# Fitting a helical minibinder to a DUF1877 protein

How can a small helical protein cover an oily surface bordered by acidic side chains and exposed backbone? Burying hydrophobic groups is favorable, but polar groups that lose their water need new partners. This is the problem posed by our target, a DUF1877 family protein from Paenibacillaceae.

Target sequence: MGMIGIYLAVHKEQIEQLAQGELLMEDMALDAFESLDIDKAWQAIHYVLCEDIHNGAPPMGYVVPMLDDQGLEFSEFGSFYLNHEQVIEASIAISAISEAAFRERYSLADLVENAVYPVVSDEDEQEFFDYLYANFVEIGRFYSKAATEGNGIIFYVS

Starting binder: QRPDSAAFFILRVLIYQIEDYPERGNPAEIERFERFIERYLKQFGLDPPEREYFLDKLRRRIEEAQ

In silico complex, binder last:
């Protein structure tokens, strides 16, 4: 089971309607949108990029979005949107991060010390790195496609 | 002003993790996790009713994990 991170690619006009309260998540047919499931990797990826489970300065803070003024009432935990321009900015920033740069930021010891979901005390360092990085690559592909197609993004935990 | 959405998201995630935290039967780890959540409650500056809401949820989750 666990807490699963999900991205939806949503056209920028619908993002604006959600932001203004003219459209509600509960009235959307979510299975009609292109989606990415990054499993349990979301909090650890955010931590690697932003060195915190909560705070994250743009553009790295856009990768697992948690912007205070861009929350939506959806799911048990809540959800967050990014507008199209933020997706473009994030896509560029993600593309600039090499595997080596991501590895340099990665510290399993820090993840364990800070109780970052889903890390356990006996996690295999290389396997967990590979797990995170593979999902980070998929986020980059998803954001790049969303940027090209005029989309914003919704992130939520299920 | 309303507490921000990010604070509520993080608090809900932390509360949920009590059942999934690997050392469920280990009181020291449960206590450490509770302290972690308490730090976030103080850090976020939530209104008293909102703090009580999350404290009640935390207490219920801890009881369920026992």
């Amino acid at each position: 089971m666990g807490m699963i991170g999900i991205y939806l690619a949503v056209h920028k006009e619908q993002i604006e309607q959600l932001a203004q309260g003219e459209l509600l998540m509960e009235d959307m047919a979510l299975d009609a949108f292109e989606s990415l499931d990054i499993d349990k990797a979301w909090q650890a990826i955010h931590y690697v990029l932003c060195e915190d489970i909560h705070n994250g300065a743009p553009p790295m803070g856009y990768v697992v979005p948690m912007l205070d003024d861009q929350g939506l009432e959806f799911s048990e935990f809540g959800s967050f949107y990014l507008n199209h321009e933020q997706v473009i900015e994030a896509s560029i920033a993600i593309s600039a991060i090499s595997e080596a740069a991501f590895r340099e930021r990665y510290s399993l010891a820090d993840l364990v010390e800070n109780a970052v979901y889903p890390v356990v005390s006996d996690e295999d360092e290389q396997e967990f790195f590979d797990y995170l990085y593979a999902n980070f690559v998929e986020i980059g592909r998803f954001y790049s496609k969303a940027a090209t197609e005029g989309n914003g993004i919704i992130f939520y935990v299920s | 002003q309303r507490p921000d959405s990010a604070a509520f998201f993080i608090l809900r995630v932390l509360i949920y993790q009590i059942e999934d935290y690997p050392e469920r039967g280990n009181p020291a780890e449960i206590e450490r996790f509770e302290r972690f959540i308490e730090r976030y409650l103080k850090q976020f500056g939530l209104d008293p009713p909102e703090r009580e809401y999350f404290l009640d949820k935390l207490r219920r989750r801890i009881e369920e994990a026992q």

All structures and binding effects here are computed estimates that await experimental confirmation.

The binder's helix 1 lies across target M3, W42, M66, F77 and F80, while helix 2 meets target I53, H54 and E113. Every substitution is in the binder, and each variant is compared with the template, the best design so far.

## The rim of the site

Is the predicted effect of D4G with Y40H on affinity enhancing, neutral or detrimental?

Result: Neutral, so the template stays. Glycine removes a negative charge from the binder's opening loop, beside target D68, without evident benefit. In helix 2, histidine rests on target I53 as tyrosine does.

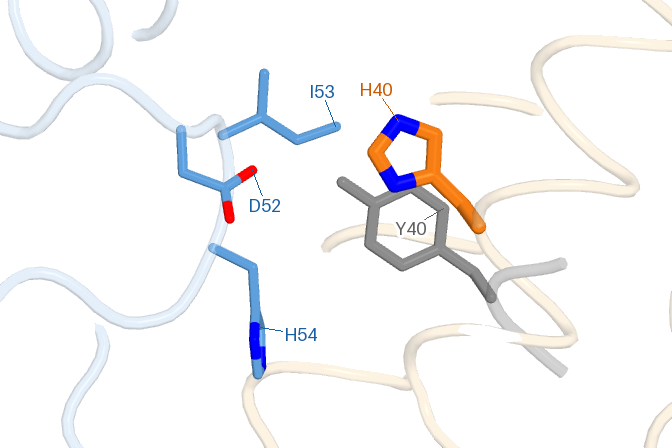
Y40H beside target D52, I53 and H54, with the old side chain gray, the new one orange and target residues blue, as in every close-up. Only one of the repeated predictions is pictured each time, with dashes for its possible hydrogen bonds; the text goes by what most predictions agree on, which may be fewer bonds.

Does the D4S, R32H variant lose predicted affinity?

Result: No, it is preserved, and the template stands. Serine replaces like-charge repulsion with a hydrogen bond to target D68, while H32 keeps arginine's bond to the target E113 backbone. The seemingly better pairing brings no clear gain.

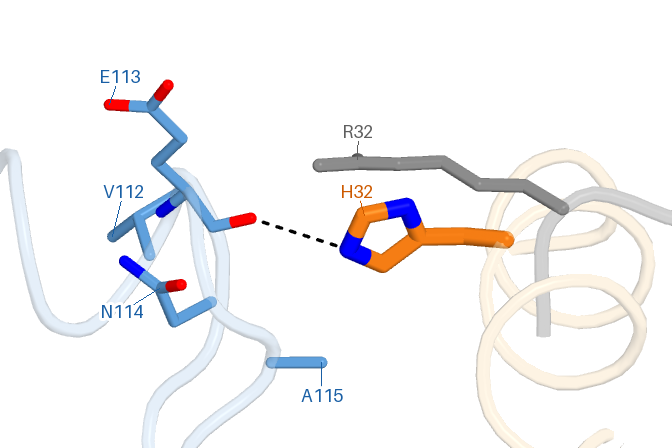
R32H beside target V112 through A115.

Following D4E and A7I, how does modelled binding compare with the template's?

Result: It is comparable, and neither is kept. E4 only grazes target D68, and I7 in helix 1 remains at the fringe of target H54, probably burying little.

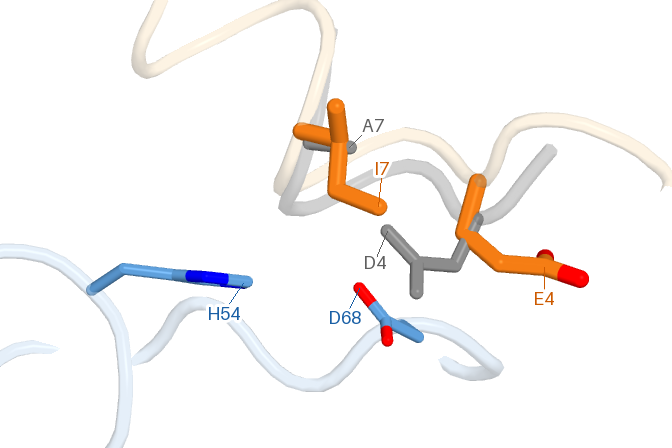
D4E and A7I near target H54 and D68.

## Helix 1 and its neighbors

Would you class V13W with D20S as enhancing, neutral or detrimental?

Result: Strongly detrimental in the prediction, with no reliable bound structure. V13 nestles against target M3 and W42, where tryptophan may be too bulky. D20, further along helix 1, has no steady contact, but its replacement could also matter.

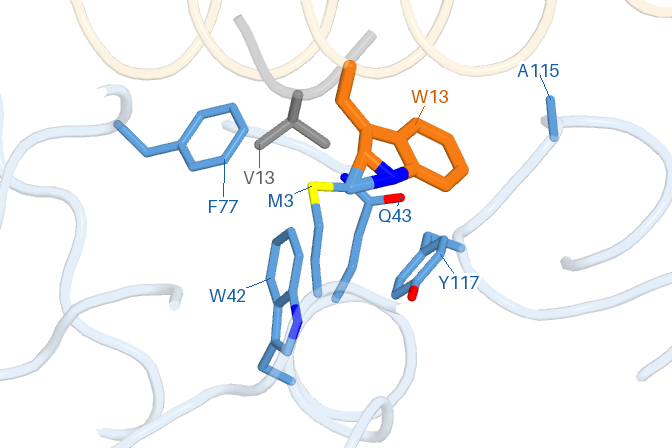
V13W among target M3, W42, F77 and Y117.

Is the D20M, Y40F variant expected to lose affinity?

Result: No, predicted affinity holds, and the template is unchanged. M20 finds no lasting partner, and the ring at position 40 shifts from target I53 to H54. The tyrosine hydroxyl appears dispensable in this template.

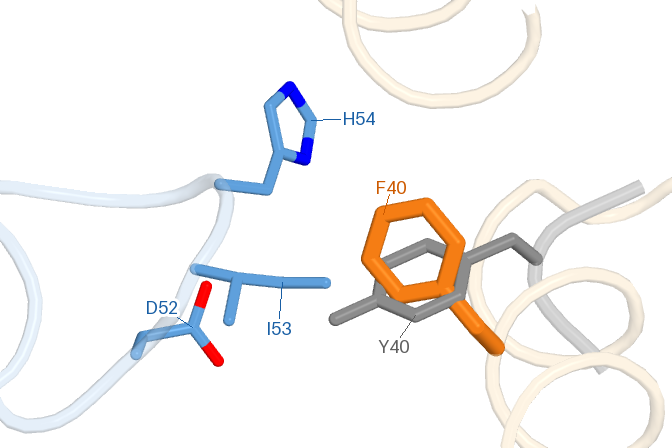
Y40F beside target D52, I53 and H54.

How does the binder compare after A6V and A7G?

Result: It is predicted to bind about equally, so neither is adopted. Valine extends alanine's contact with target M66 to H54, L67, D68 and F80, while G7 stays peripheral. Glycine's poor helix propensity might offset the extra packing.

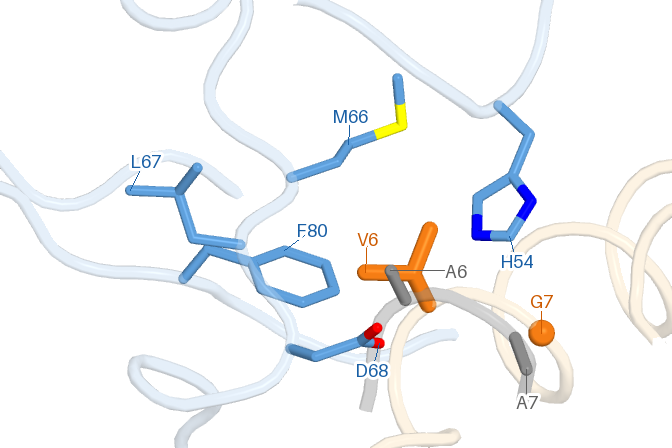
A6V and A7G near target H54, M66, D68 and F80.

What about A6I with Y40S: enhancing, neutral or detrimental?

Result: Markedly detrimental, with no dependable binding mode predicted. Isoleucine may crowd target M66 where valine fits, or serine may be too short to cover target I53. The pair cannot separate these explanations.

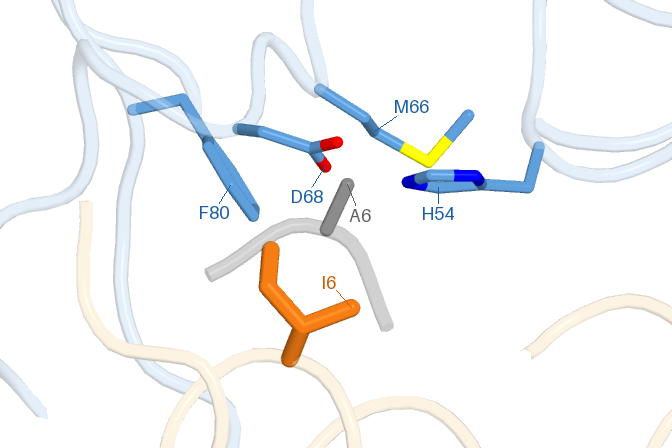
A6I beside target H54, M66, D68 and F80.

Do Y16I and Y40N cost predicted affinity?

Result: Yes, plainly, and the binder's placement becomes uncertain. Both remove aromatic rings: Y16 lies on target M3 and F77, and Y40 on target I53. The smaller replacements probably cover these surfaces less well.

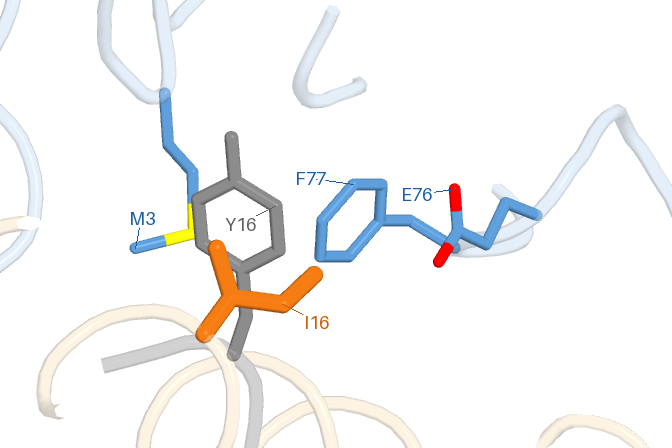
Y16I near target M3, E76 and F77.

Following S5A and A7Q, how does the binder compare with the template?

Result: It is predicted to bind better and becomes the template. A5 retains serine's contact with target F80 and adds a backbone hydrogen bond to target D68, which binder D4 no longer presses against. Q7 merely brushes D68. Alanine may steady the start of helix 1, though neither substitution is tested alone.

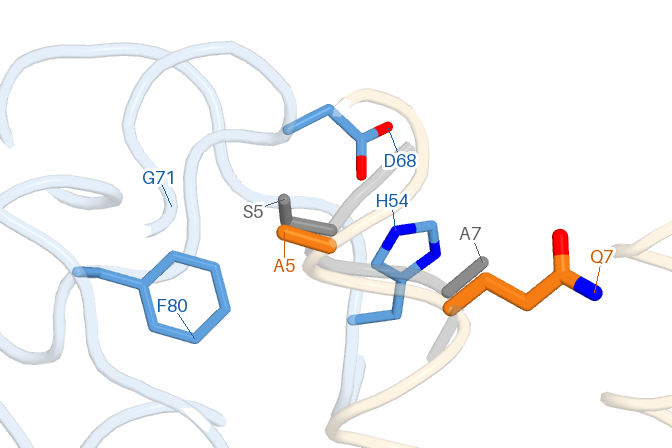
S5A and A7Q near target H54, D68 and F80.

Is V13Y with Q43D enhancing, neutral or detrimental?

Result: Severely detrimental by prediction, leaving no trustworthy complex. V13 here contacts target M3, W42 and F77, and tyrosine, like tryptophan, may overfill that space. D43 also puts a negative charge on helix 2 near target D52, another possible cause.

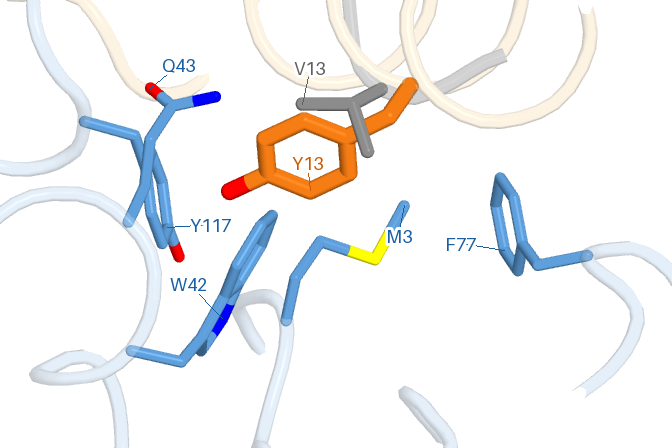
V13Y among target M3, W42, F77 and Y117.

## The target's V112–P118 stretch

Does the R32H, F36E variant lose modelled affinity?

Result: No, it gains, and both substitutions enter the template. R32's hydrogen bond to the target V112 backbone gives way to one from H32 to the N114 backbone, with packing on N114 and A115. E36 gives up phenylalanine's contacts with target I53, N114 and A115, so the contacts do not readily explain the gain. Since R32H appeared earlier in a neutral pair, F36E or the changed template may matter.

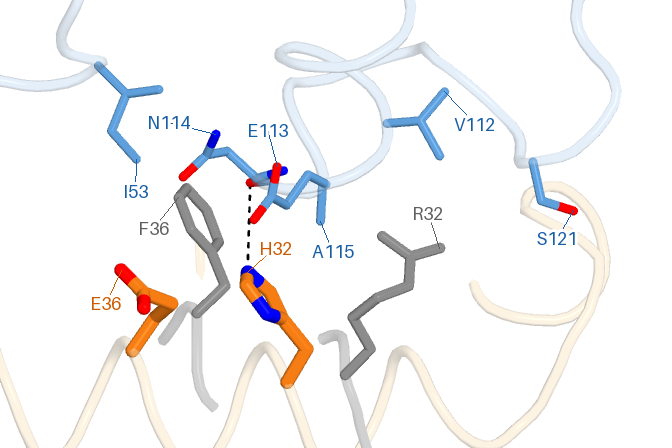
R32H and F36E near target I53 and V112 through A115.

After Q17W and I62V, how does expected binding compare?

Result: It is better, and both are carried forward. Q17 in helix 1 touches target M3 and Y117, whereas tryptophan spreads along target A115, V116, Y117 and P118. A broad ring suits this largely nonpolar loop and is the likelier contributor, although V62, in helix 3 and without steady target contact, could act indirectly.

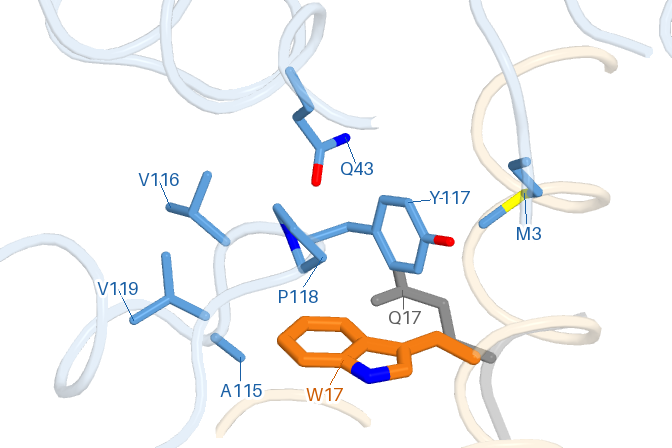
Q17W beside target M3 and A115 through P118.

## Around target D68, F77 and H54

How would you classify D4Y with R12Y?

Result: Strongly detrimental to predicted affinity. R12 in helix 1 forms a salt bridge with target E76 and lies on target F77. Tyrosine touches both but cannot pair charges, a plausible reason for the loss. Position 4 hardly touches target D68 before or after.

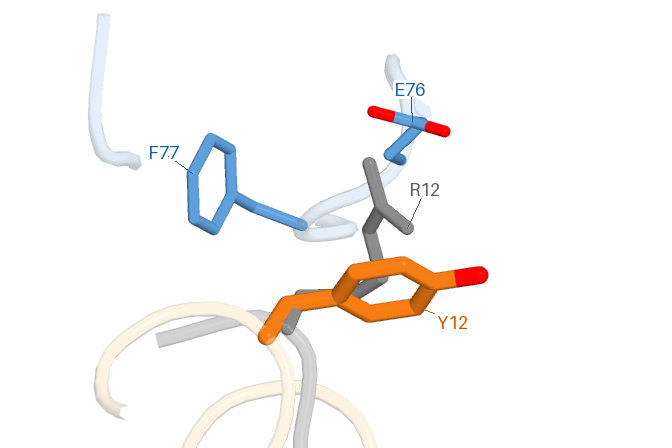
R12Y beside target E76 and F77.

Does the D4Q, D20N variant lose affinity in the model?

Result: Yes, a great deal. Q4 skims target D68 as aspartate does, and position 20 trades a glancing contact with target Y117 for one with M1. These contacts do not explain the loss, and both positions tolerated other substitutions in the starting design.

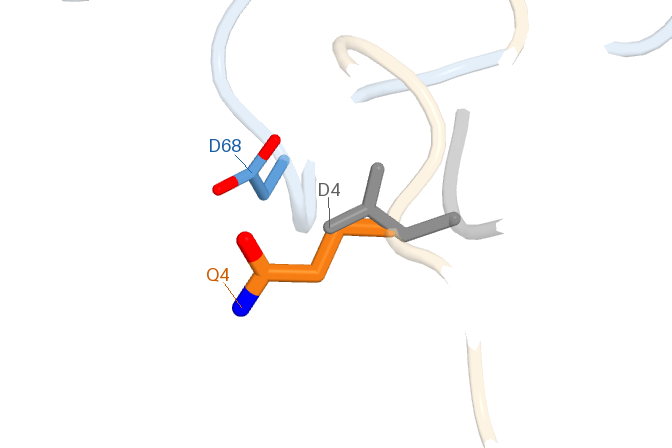
D4Q near target D68.

Following Y40E and F44Y, how does the binder compare?

Result: Its predicted binding is far worse. Y40 now packs on target I53 and N114 and hydrogen-bonds to the N114 backbone; glutamate scarcely reaches either. Nearby, Y44 keeps phenylalanine's packing on target H54 and adds a hydrogen bond. Losing the ring at 40 seems the likelier cause, consistent with the serine and asparagine variants.

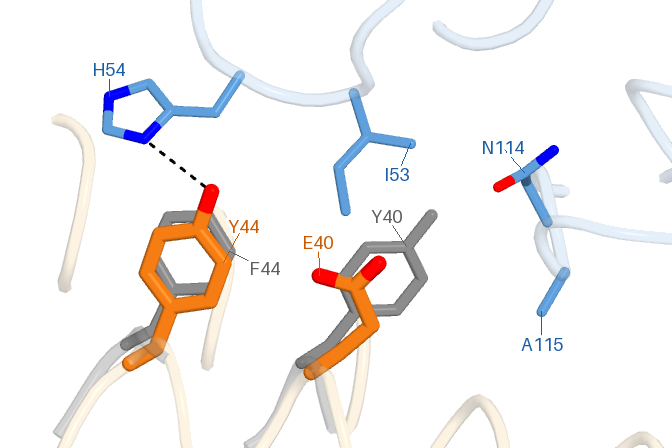
Y40E and F44Y near target I53, H54 and N114.

Are F8W and R39I together enhancing, neutral or detrimental?

Result: Highly detrimental in the model, which cannot place the binder reliably. F8 in helix 1 only skirts target E76 and F77, and R39 in helix 2 only skirts target N114. Such light contacts leave the loss unexplained.

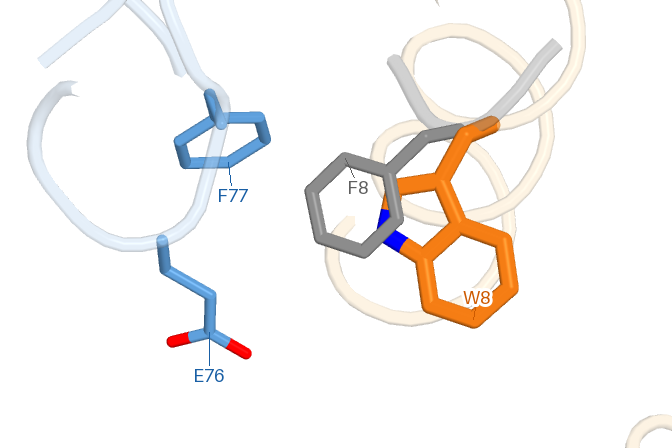
F8W near target E76 and F77.

Is affinity predicted to fall with L41I and Q43R?

Result: Yes, plainly. Neither original helix 2 residue has a steady target contact. R43 gains a salt bridge to target D52, but binder Y40 loses its packing on target N114. Perhaps β-branched I41 unsettles the helix, and an exposed charge pair cannot compensate.

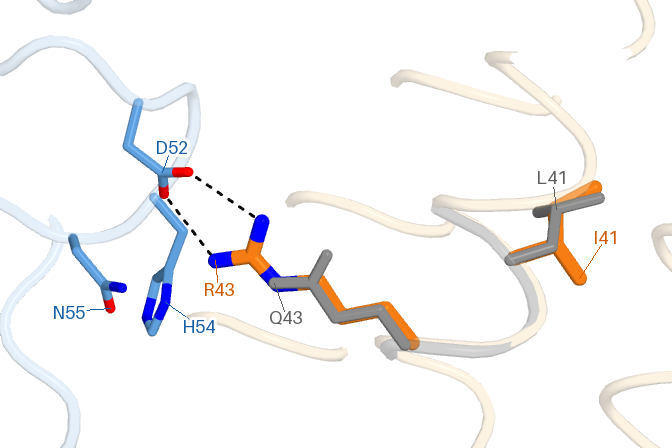
Q43R and L41I near target D52, H54 and N55.

With F9N and D20H, how does the binder compare with the template?

Result: It is predicted to bind far worse, with no credible bound arrangement. F9 fills a hydrophobic pocket lined by target W42, M66, F77, F80 and V157, which small, polar asparagine would suit poorly. D20 only grazes target Y117, though H20 may share the blame.

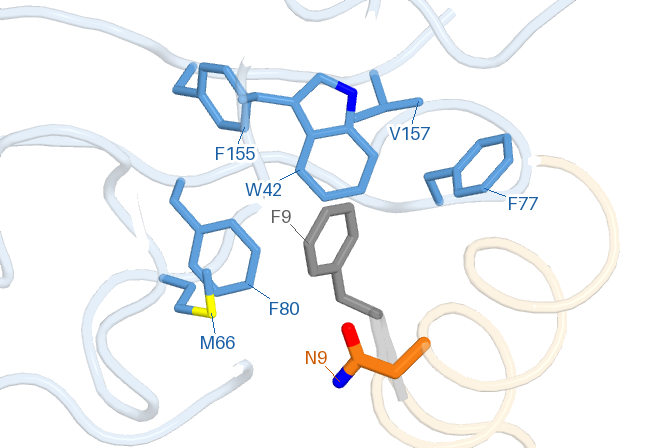
F9N, laid onto the template's pose, among target W42, M66, F77, F80, F155 and V157.

## The whole interface

The best design carries S5A, A7Q, Q17W, R32H, F36E and I62V. It is predicted to bind far better than the starting binder, with a confidently modelled interface.

Final binder: QRPDAAQFFILRVLIYWIEDYPERGNPAEIEHFEREIERYLKQFGLDPPEREYFLDKLRRRVEEAQ

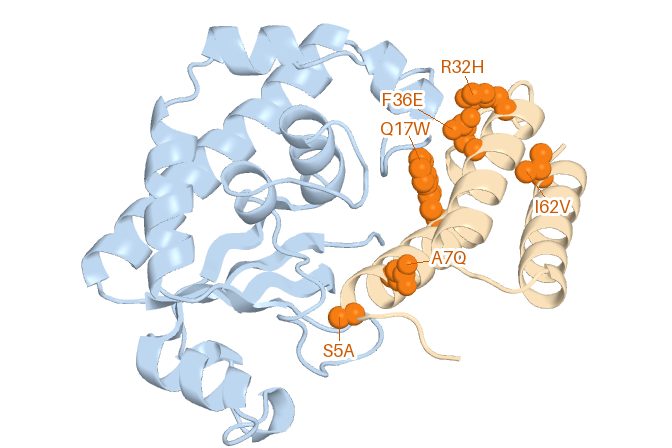
The final complex, with the target pale blue, the binder pale orange and side chains that differ from the start as orange spheres.

What, then, does this target want? Although paired substitutions leave individual roles inferred, the predictions favor a hydrophobic face on helix 1: F9 in the central pocket, compact V13 against target M3, W42 and F77, and small residues at 5 and 6 by target F80 and M66. Binder I10 covers target I53 and H54, Y16 covers target M3, and W17 lies along the target's A115–P118 loop.

Around that face, they favor positive R12 opposite target E76, H32 bonding to target backbone near E113, and aromatic rings at 40 and 44 over target I53 and H54. They disfavor bulky rings at 13, a small polar residue at 9, and non-aromatic polar residues at 40. Avoid assuming that an extra hydrogen bond or salt bridge will improve predicted binding, or that a residue with little target contact is free to change.